# Mutations in a nanobody designed against the protease Prp

The starting design is a 115-residue nanobody (VHH) modelled against Prp, a ribosomal processing cysteine protease from Bacillota. It sits with its CDR3 loop along a target helix, while CDR1 reaches both that helix and a neighbouring strand. All structures and outcomes described here are computed predictions, plausible but untested by experiment.

Target sequence: MITITIYKTKEQINGFIVEGHSGYAEEGSDIVCASVSILSYTALNAMNLVAGVSPEFISYEVDEETGFMNMRTLKVNDKTDVIYRNFMVGIELLLEDYSDYITLKFEEV

Starting nanobody sequence: QLQLVESGGGLVQAGGSMRLSCAASRNIKYQIVGWHRQAPGKQRELVAKIYDEDTDYADSVKGRFTISRDNTKNTVYLQMNSLKVEDTAVYYCAAAFEYTGKTYWGQGTQVTVSS

Backbone model:
């Protein structure tokens, strides 16, 4: 089971935690884990590379062995919001077919 | 292939109450769930929706209808009180993802309010 926790204020997402393993298939063949990983790493990298957020305002912790990522955008704007909304589109597409392997949570901060 | 099945419709006298149920074939915890209705010769309209703990209602039913959910049963309810003849319609359950907008519909249940 992959648990994805989305952190948001009233109207804007400012971070997420991804943790756990899907249990869909073995490591190296698990398309659910791979799909979540590419979505999460894309969101993390796009904060600087696409939205232009300075690295000092991007806080993250990654453990590749466990599939863990905790990231926060310390300053949010319309560009970071687009990146997070795109991440959510990707997660919802996965939930269409793989909802038994993914738990989605929201936390207000 | 999410399936939604409405139940609880039927004939009721004006001023009466009725509870509709929408049973989902799987978890709908992460979707916006709504009740819509279509009266004869009219367009389908949103009646009530629920997302997590947040609810919203059409002005025509506010104070009379209550939407709720039971995630342990994958079921959403519409409690309809103080029913009026103009509430007569086919009532449809819909579940939608917020960001993609993909929507699944039930087949509908008839509610008939007699004077």

Numbering is sequential along each chain and follows no antibody scheme. In CDR3, binder F97, Y99 and T100 cover the helix from target R85 to E96, and the backbone of binder E98, Y99 and T100 hydrogen-bonds to target E92. Binder R26, K102 and Y104 gather around target E96, and binder Y30 meets the strand at target L104. Each round mutates the incumbent, the best design so far, and is judged against it.

## Round 1: F97Y+E98Q+K102P

Binder F97 rests on target E92, L95 and E96, the binder E98 backbone bonds to target E92, and binder K102 lies against target E96. With F97Y+E98Q+K102P, the predicted hold on the target loosens sharply. No reliable pose emerges. Proline may distort CDR3, but its effect cannot be separated from the others.

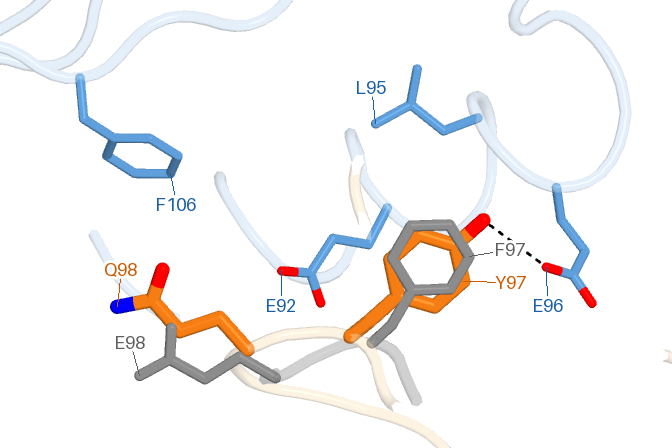
Binder mutations F97Y and E98Q, with old side chains in gray and new ones in orange, beside target E92, L95, E96 and F106 in blue. Each close-up shows one of several predicted models, with close polar atoms joined by dashes; the discussion ignores those that don't recur across predictions.

## Round 2: R26W+F97N+K102Y

Binder R26 hydrogen-bonds to the backbone of target E96, a residue that binder F97 and K102 also touch. The R26W+F97N+K102Y variant is predicted to bind less tightly than the incumbent. Its placement is uncertain. Losing the ring at binder position 97 and the positive charges near an acidic patch could both contribute.

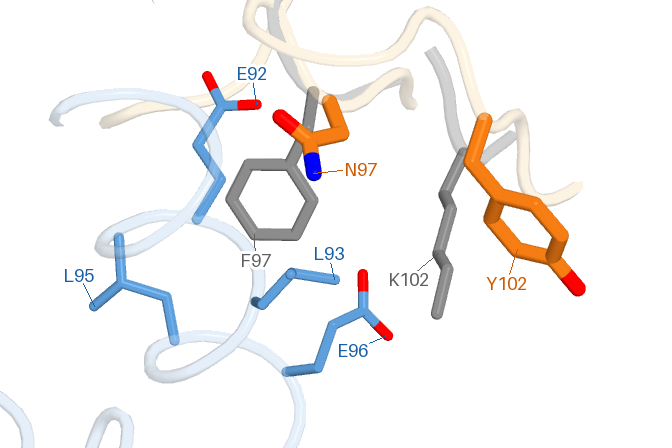
F97N and K102Y, overlaid on the incumbent's pose, with target E92, L93, L95 and E96.

## Round 3: R26Y+F97K+Y104R

Binder R26 and Y104 both hydrogen-bond to target E96, and binder F97 lies on the helix. In the R26Y+F97K+Y104R variant, the modelled interaction is greatly weakened. No dependable contacts can be assigned. Lysine might seem to suit the target's glutamates, but it probably replaces a flat ring poorly against target L95.

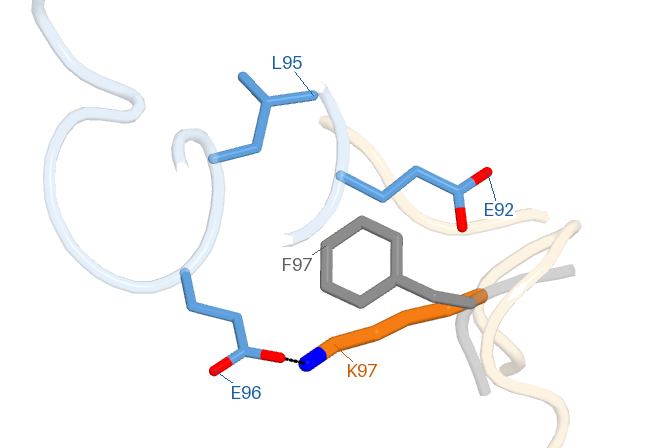
F97K beside target E92, L95 and E96.

## Round 4: R26K+F97Y+T100A

These conservative mutations affect binder R26 and F97, both at target E96, and binder T100, which touches target V89 and L93. The prediction marks R26K+F97Y+T100A as probably a worse binder. The variant finds no well-defined position. Alanine would cover less of the hydrophobic patch than threonine, although any of the mutations could be responsible.

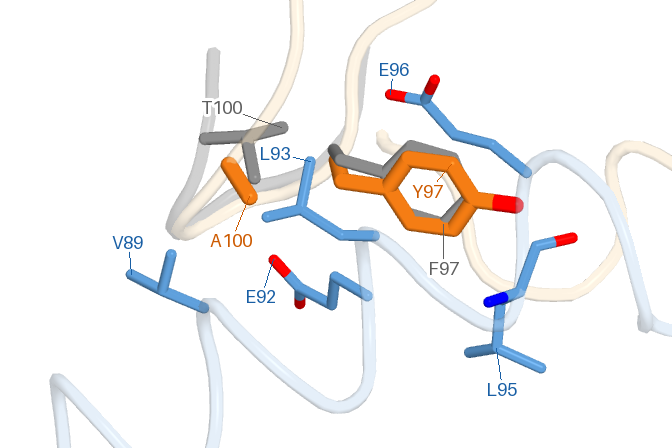
F97Y and T100A with target V89, E92, L93, L95 and E96.

## Round 5: R26Q+Y30V+Y99L

Binder R26 bonds to target E96, binder Y30 meets target L104, and binder Y99 spreads across target R85, M88, V89 and E92. With R26Q+Y30V+Y99L, the computed grip on the target loosens. The bound geometry is unresolved. Smaller aliphatic side chains may fail to reach surfaces that the tyrosines cover.

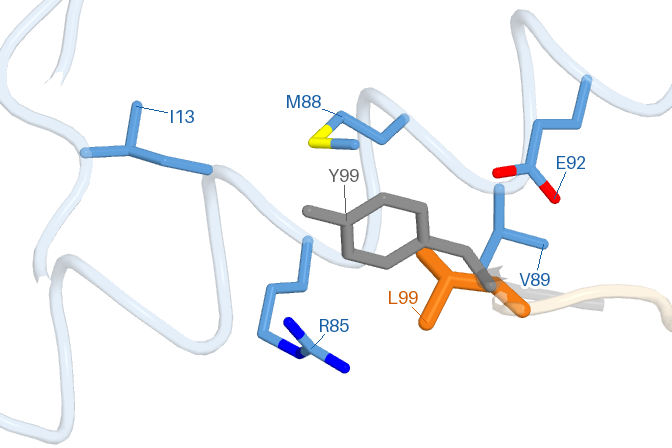
Y99L among target I13, R85, M88, V89 and E92.

## Round 6: F97R+Y99F+Y104N

The rings of binder F97, Y99 and Y104 line the helix between target R85 and E96. The F97R+Y99F+Y104N variant is expected to bind far less tightly than the incumbent. It has no trustworthy pose. A flexible, charged side chain at binder position 97 is a plausible cause, though this round does not isolate it.

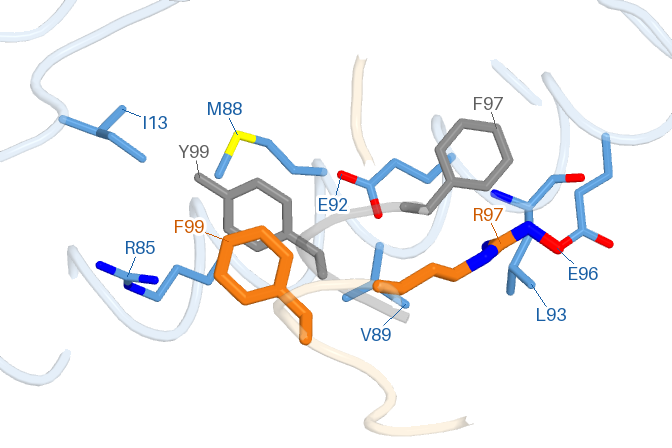
Y99F and F97R with target I13, R85, M88, V89, E92, L93 and E96.

## Round 7: Y99A+K102P+Y104L

Binder Y99 covers the patch around target M88 and V89, while binder K102 and Y104 lean on target E96. In the Y99A+K102P+Y104L variant, the predicted interaction is much weaker. The complex cannot be modelled with confidence. Alanine removes a broad packing surface and proline restricts the loop backbone, and either could account for the loss.

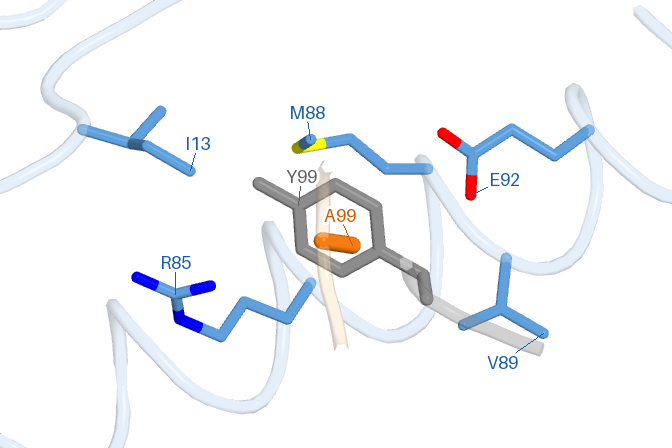
Y99A facing target I13, R85, M88, V89 and E92.

## Round 8: Y30K+T100S+Y104R

Binder Y30 contacts target L104, binder T100 contacts target V89 and L93, and binder Y104 bonds to target E96. By computation, Y30K+T100S+Y104R is probably a far worse binder. Its contacts cannot be read reliably. Each mutation makes its site more polar, so reduced hydrophobic packing is a reasonable inference. The starting design remains the incumbent.

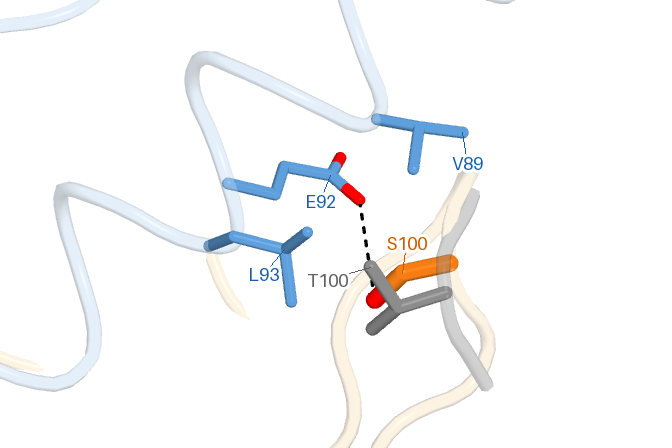
T100S next to target V89, E92 and L93.

## Round 9: F97W+K102R+Y104N

Binder F97 rests on target E92, L95 and E96. Binder K102 and Y104 both touch target E96, the tyrosine adding a hydrogen bond. With F97W+K102R+Y104N, the predicted hold tightens, and the variant becomes the incumbent.

Binder W97 covers the same residues as the phenylalanine, binder R102 lies against target E96 and forms a salt bridge with it, and binder N104 makes no lasting contact. The larger ring and the charge pair probably supply the gain, but their shares are unknown.

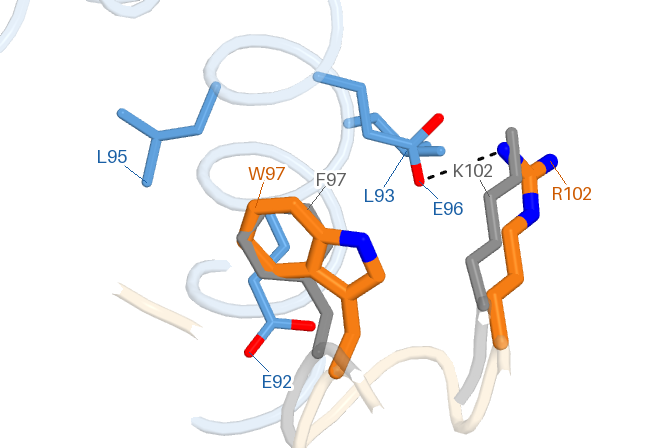
F97W and K102R with target E92, L93, L95 and E96.

## Round 10: W97R

Binder W97, which lies across target E92, L95 and E96, is changed alone. The W97R variant is predicted to bind far less tightly than the incumbent. No settled pose results. A positive charge apparently cannot make up for the ring, which suggests that this spot rewards packing on the leucine and on the carbon stems of the glutamates.

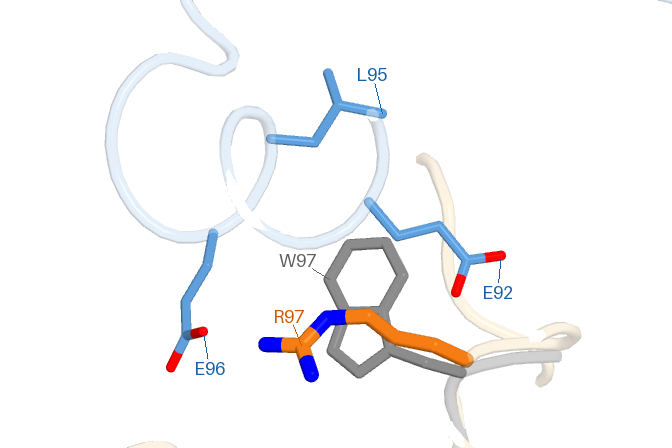
W97R beside target E92, L95 and E96.

## Round 11: W97L

Leucine now replaces binder W97 over the same stretch of helix. In the W97L variant, the computed interaction is greatly weakened. The binder's position is again uncertain. Hydrophobic character alone seems insufficient, probably because a short, branched side chain cannot span the surface that an indole ring covers.

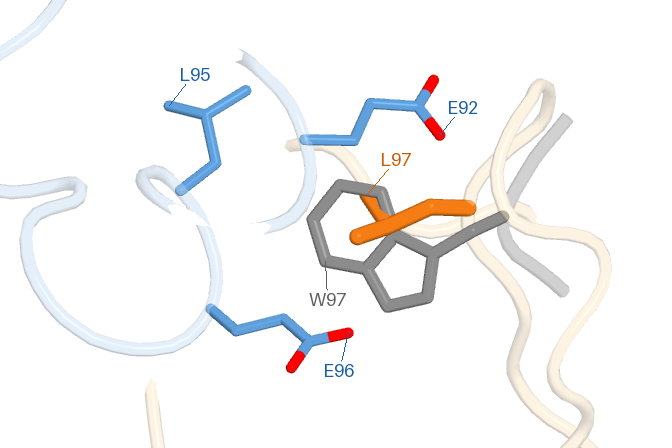
W97L facing target E92, L95 and E96.

## Round 12: N104Y

Binder N104 has no persistent contact with the target, and this mutation returns it to the starting tyrosine. The prediction rates N104Y as probably neutral, and the incumbent keeps its asparagine.

Binder Y104 hydrogen-bonds to target E96 and rests against it, while binder R102 loses its packing there. The side chains may be competing for the same glutamate, so that the new contacts bring little net gain.

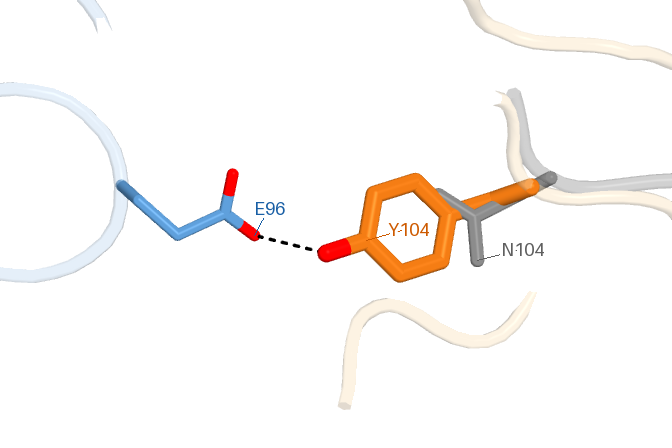
N104Y with target E96.

## Round 13: Y99L

Binder Y99 lies over target R85, M88, V89 and E92, and here it is mutated alone. With Y99L, the modelled hold on the target loosens greatly. No credible pose is found. Leucine probably lacks the reach and flat face needed to cover successive turns of the helix, and the same shortfall may contribute in round 5.

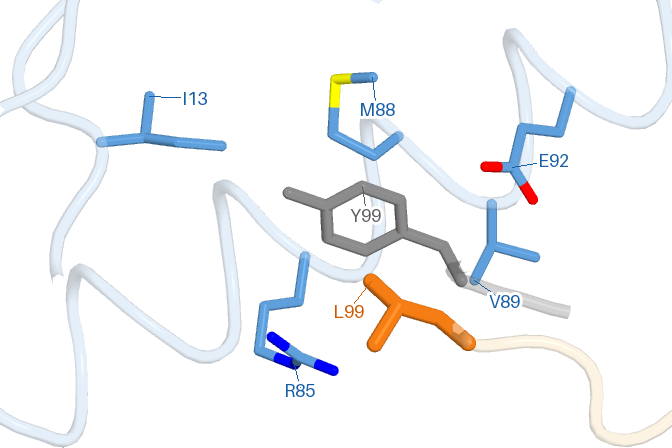
Y99L, overlaid on the incumbent's pose, with target I13, R85, M88, V89 and E92.

## Round 14: D52Y

Binder D52, in CDR2, makes no stable contact with the target. The D52Y variant is predicted to bind more tightly than the incumbent and takes its place.

Binder Y52 hydrogen-bonds to the backbone of target L104 and packs against target L104 and F106, while binder Y30 gives up its own bond to that backbone. Tyrosine probably suits this strand because it offers a ring to the hydrophobic side chains and a hydroxyl to the backbone, whereas aspartate is short and charged.

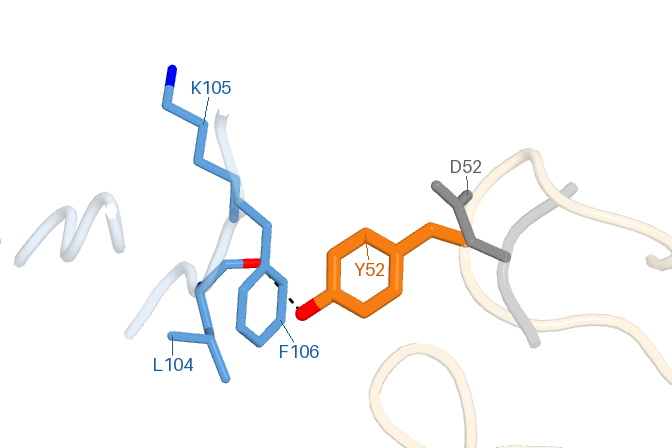
D52Y beside target L104, K105 and F106.

## Round 15: Q31M+T55I+N104Y

Binder Q31 in CDR1, T55 in CDR2 and N104 in CDR3 all lack sustained contact with the target. The computation marks Q31M+T55I+N104Y as probably a better binder, and all three mutations are carried forward.

Binder Y104 hydrogen-bonds to target E96, and the unchanged binder N27 gains packing against target S99. Binder M31 and I55 make no steady contact, so the interface only partly explains the result. Because N104Y alone is neutral in round 12, the gain may reflect reshaped loops or a tyrosine that helps only in this new background.

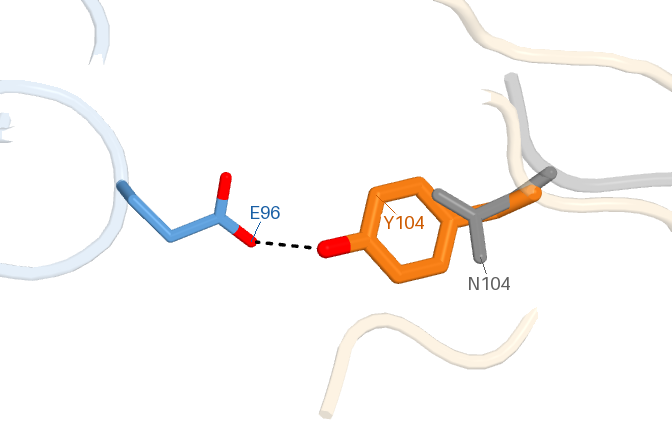
N104Y next to target E96.

## Round 16: R26L+N27G+Y99P

In the incumbent, binder R26 bonds to the target E96 backbone and forms a salt bridge with target D97. Binder N27 touches and hydrogen-bonds to target S99, and binder Y99 still covers the helix. In the R26L+N27G+Y99P variant, the predicted interaction is severely weakened.

The pose is undetermined. Proline removes both the ring and the backbone NH that can bond to target E92, and the loss of the polar CDR1 side chains may add to the cost.

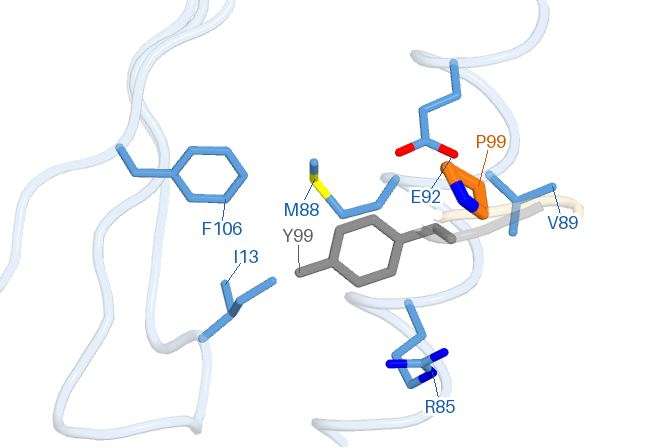
Y99P, overlaid on the incumbent's pose, with target I13, R85, M88, V89, E92 and F106.

## Round 17: E98R

Binder E98 meets the target only through a backbone hydrogen bond to target E92. With E98R, the expected hold on the target loosens sharply. The variant has no reliable placement, and the contacts do not explain the loss, since arginine keeps the same backbone. The glutamate may support the loop's shape or suit nearby positive charge on the target.

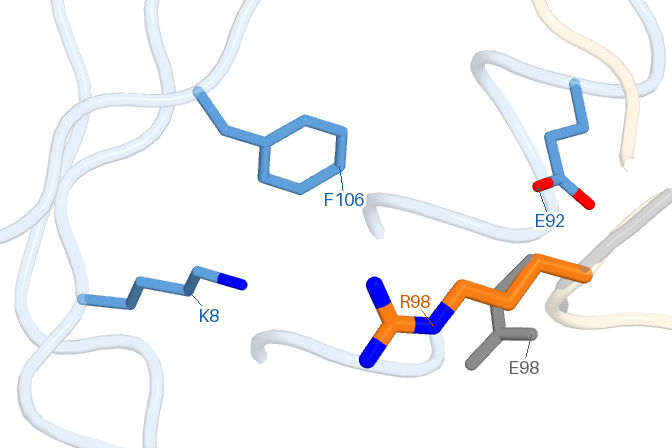
E98R, overlaid on the incumbent's pose, with target K8, E92 and F106.

## The final design

The best design overall is the round 15 variant, which differs from the start by Q31M+D52Y+T55I+F97W+K102R, with binder position 104 back at tyrosine. It is predicted to bind far better than the starting design, and its interface is modelled with confidence.

Final nanobody sequence: QLQLVESGGGLVQAGGSMRLSCAASRNIKYMIVGWHRQAPGKQRELVAKIYYEDIDYADSVKGRFTISRDNTKNTVYLQMNSLKVEDTAVYYCAAAWEYTGRTYWGQGTQVTVSS

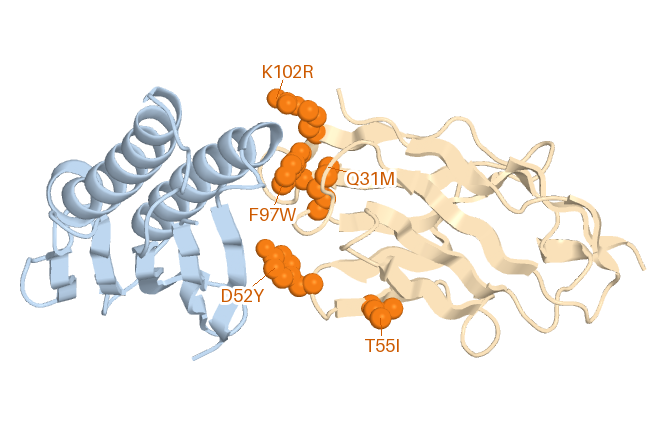
The whole final complex, with the target in pale blue, the binder in pale orange and the side chains that differ from the start as orange spheres.

## What Prp wants from a binder

The predictions favor large aromatic side chains along the target helix: tryptophan at binder position 97, over target E92, L95 and E96, and tyrosine at binder position 99, over target R85, M88, V89 and E92. The backbone of binder residues 98 to 100 holds target E92, with glutamate preferred to arginine at 98 and threonine at 100 covering target V89 and L93.

At the acidic end of the helix, the favored design pairs binder R102 with target E96 and binder R26 with target D97, although neither arginine is tested alone. Binder position 104 tolerates tyrosine or asparagine. On the strand, the predictions favor tyrosine at binder position 52 against target L104 and F106, alongside binder Y30, which now touches target L95, T103 and L104 and bonds to the target I102 backbone.

The predictions argue against arginine or leucine at binder position 97, leucine at 99 and arginine at 98, each of which is very costly alone. Proline in CDR3 also looks best avoided, though it appears only in combination with other mutations.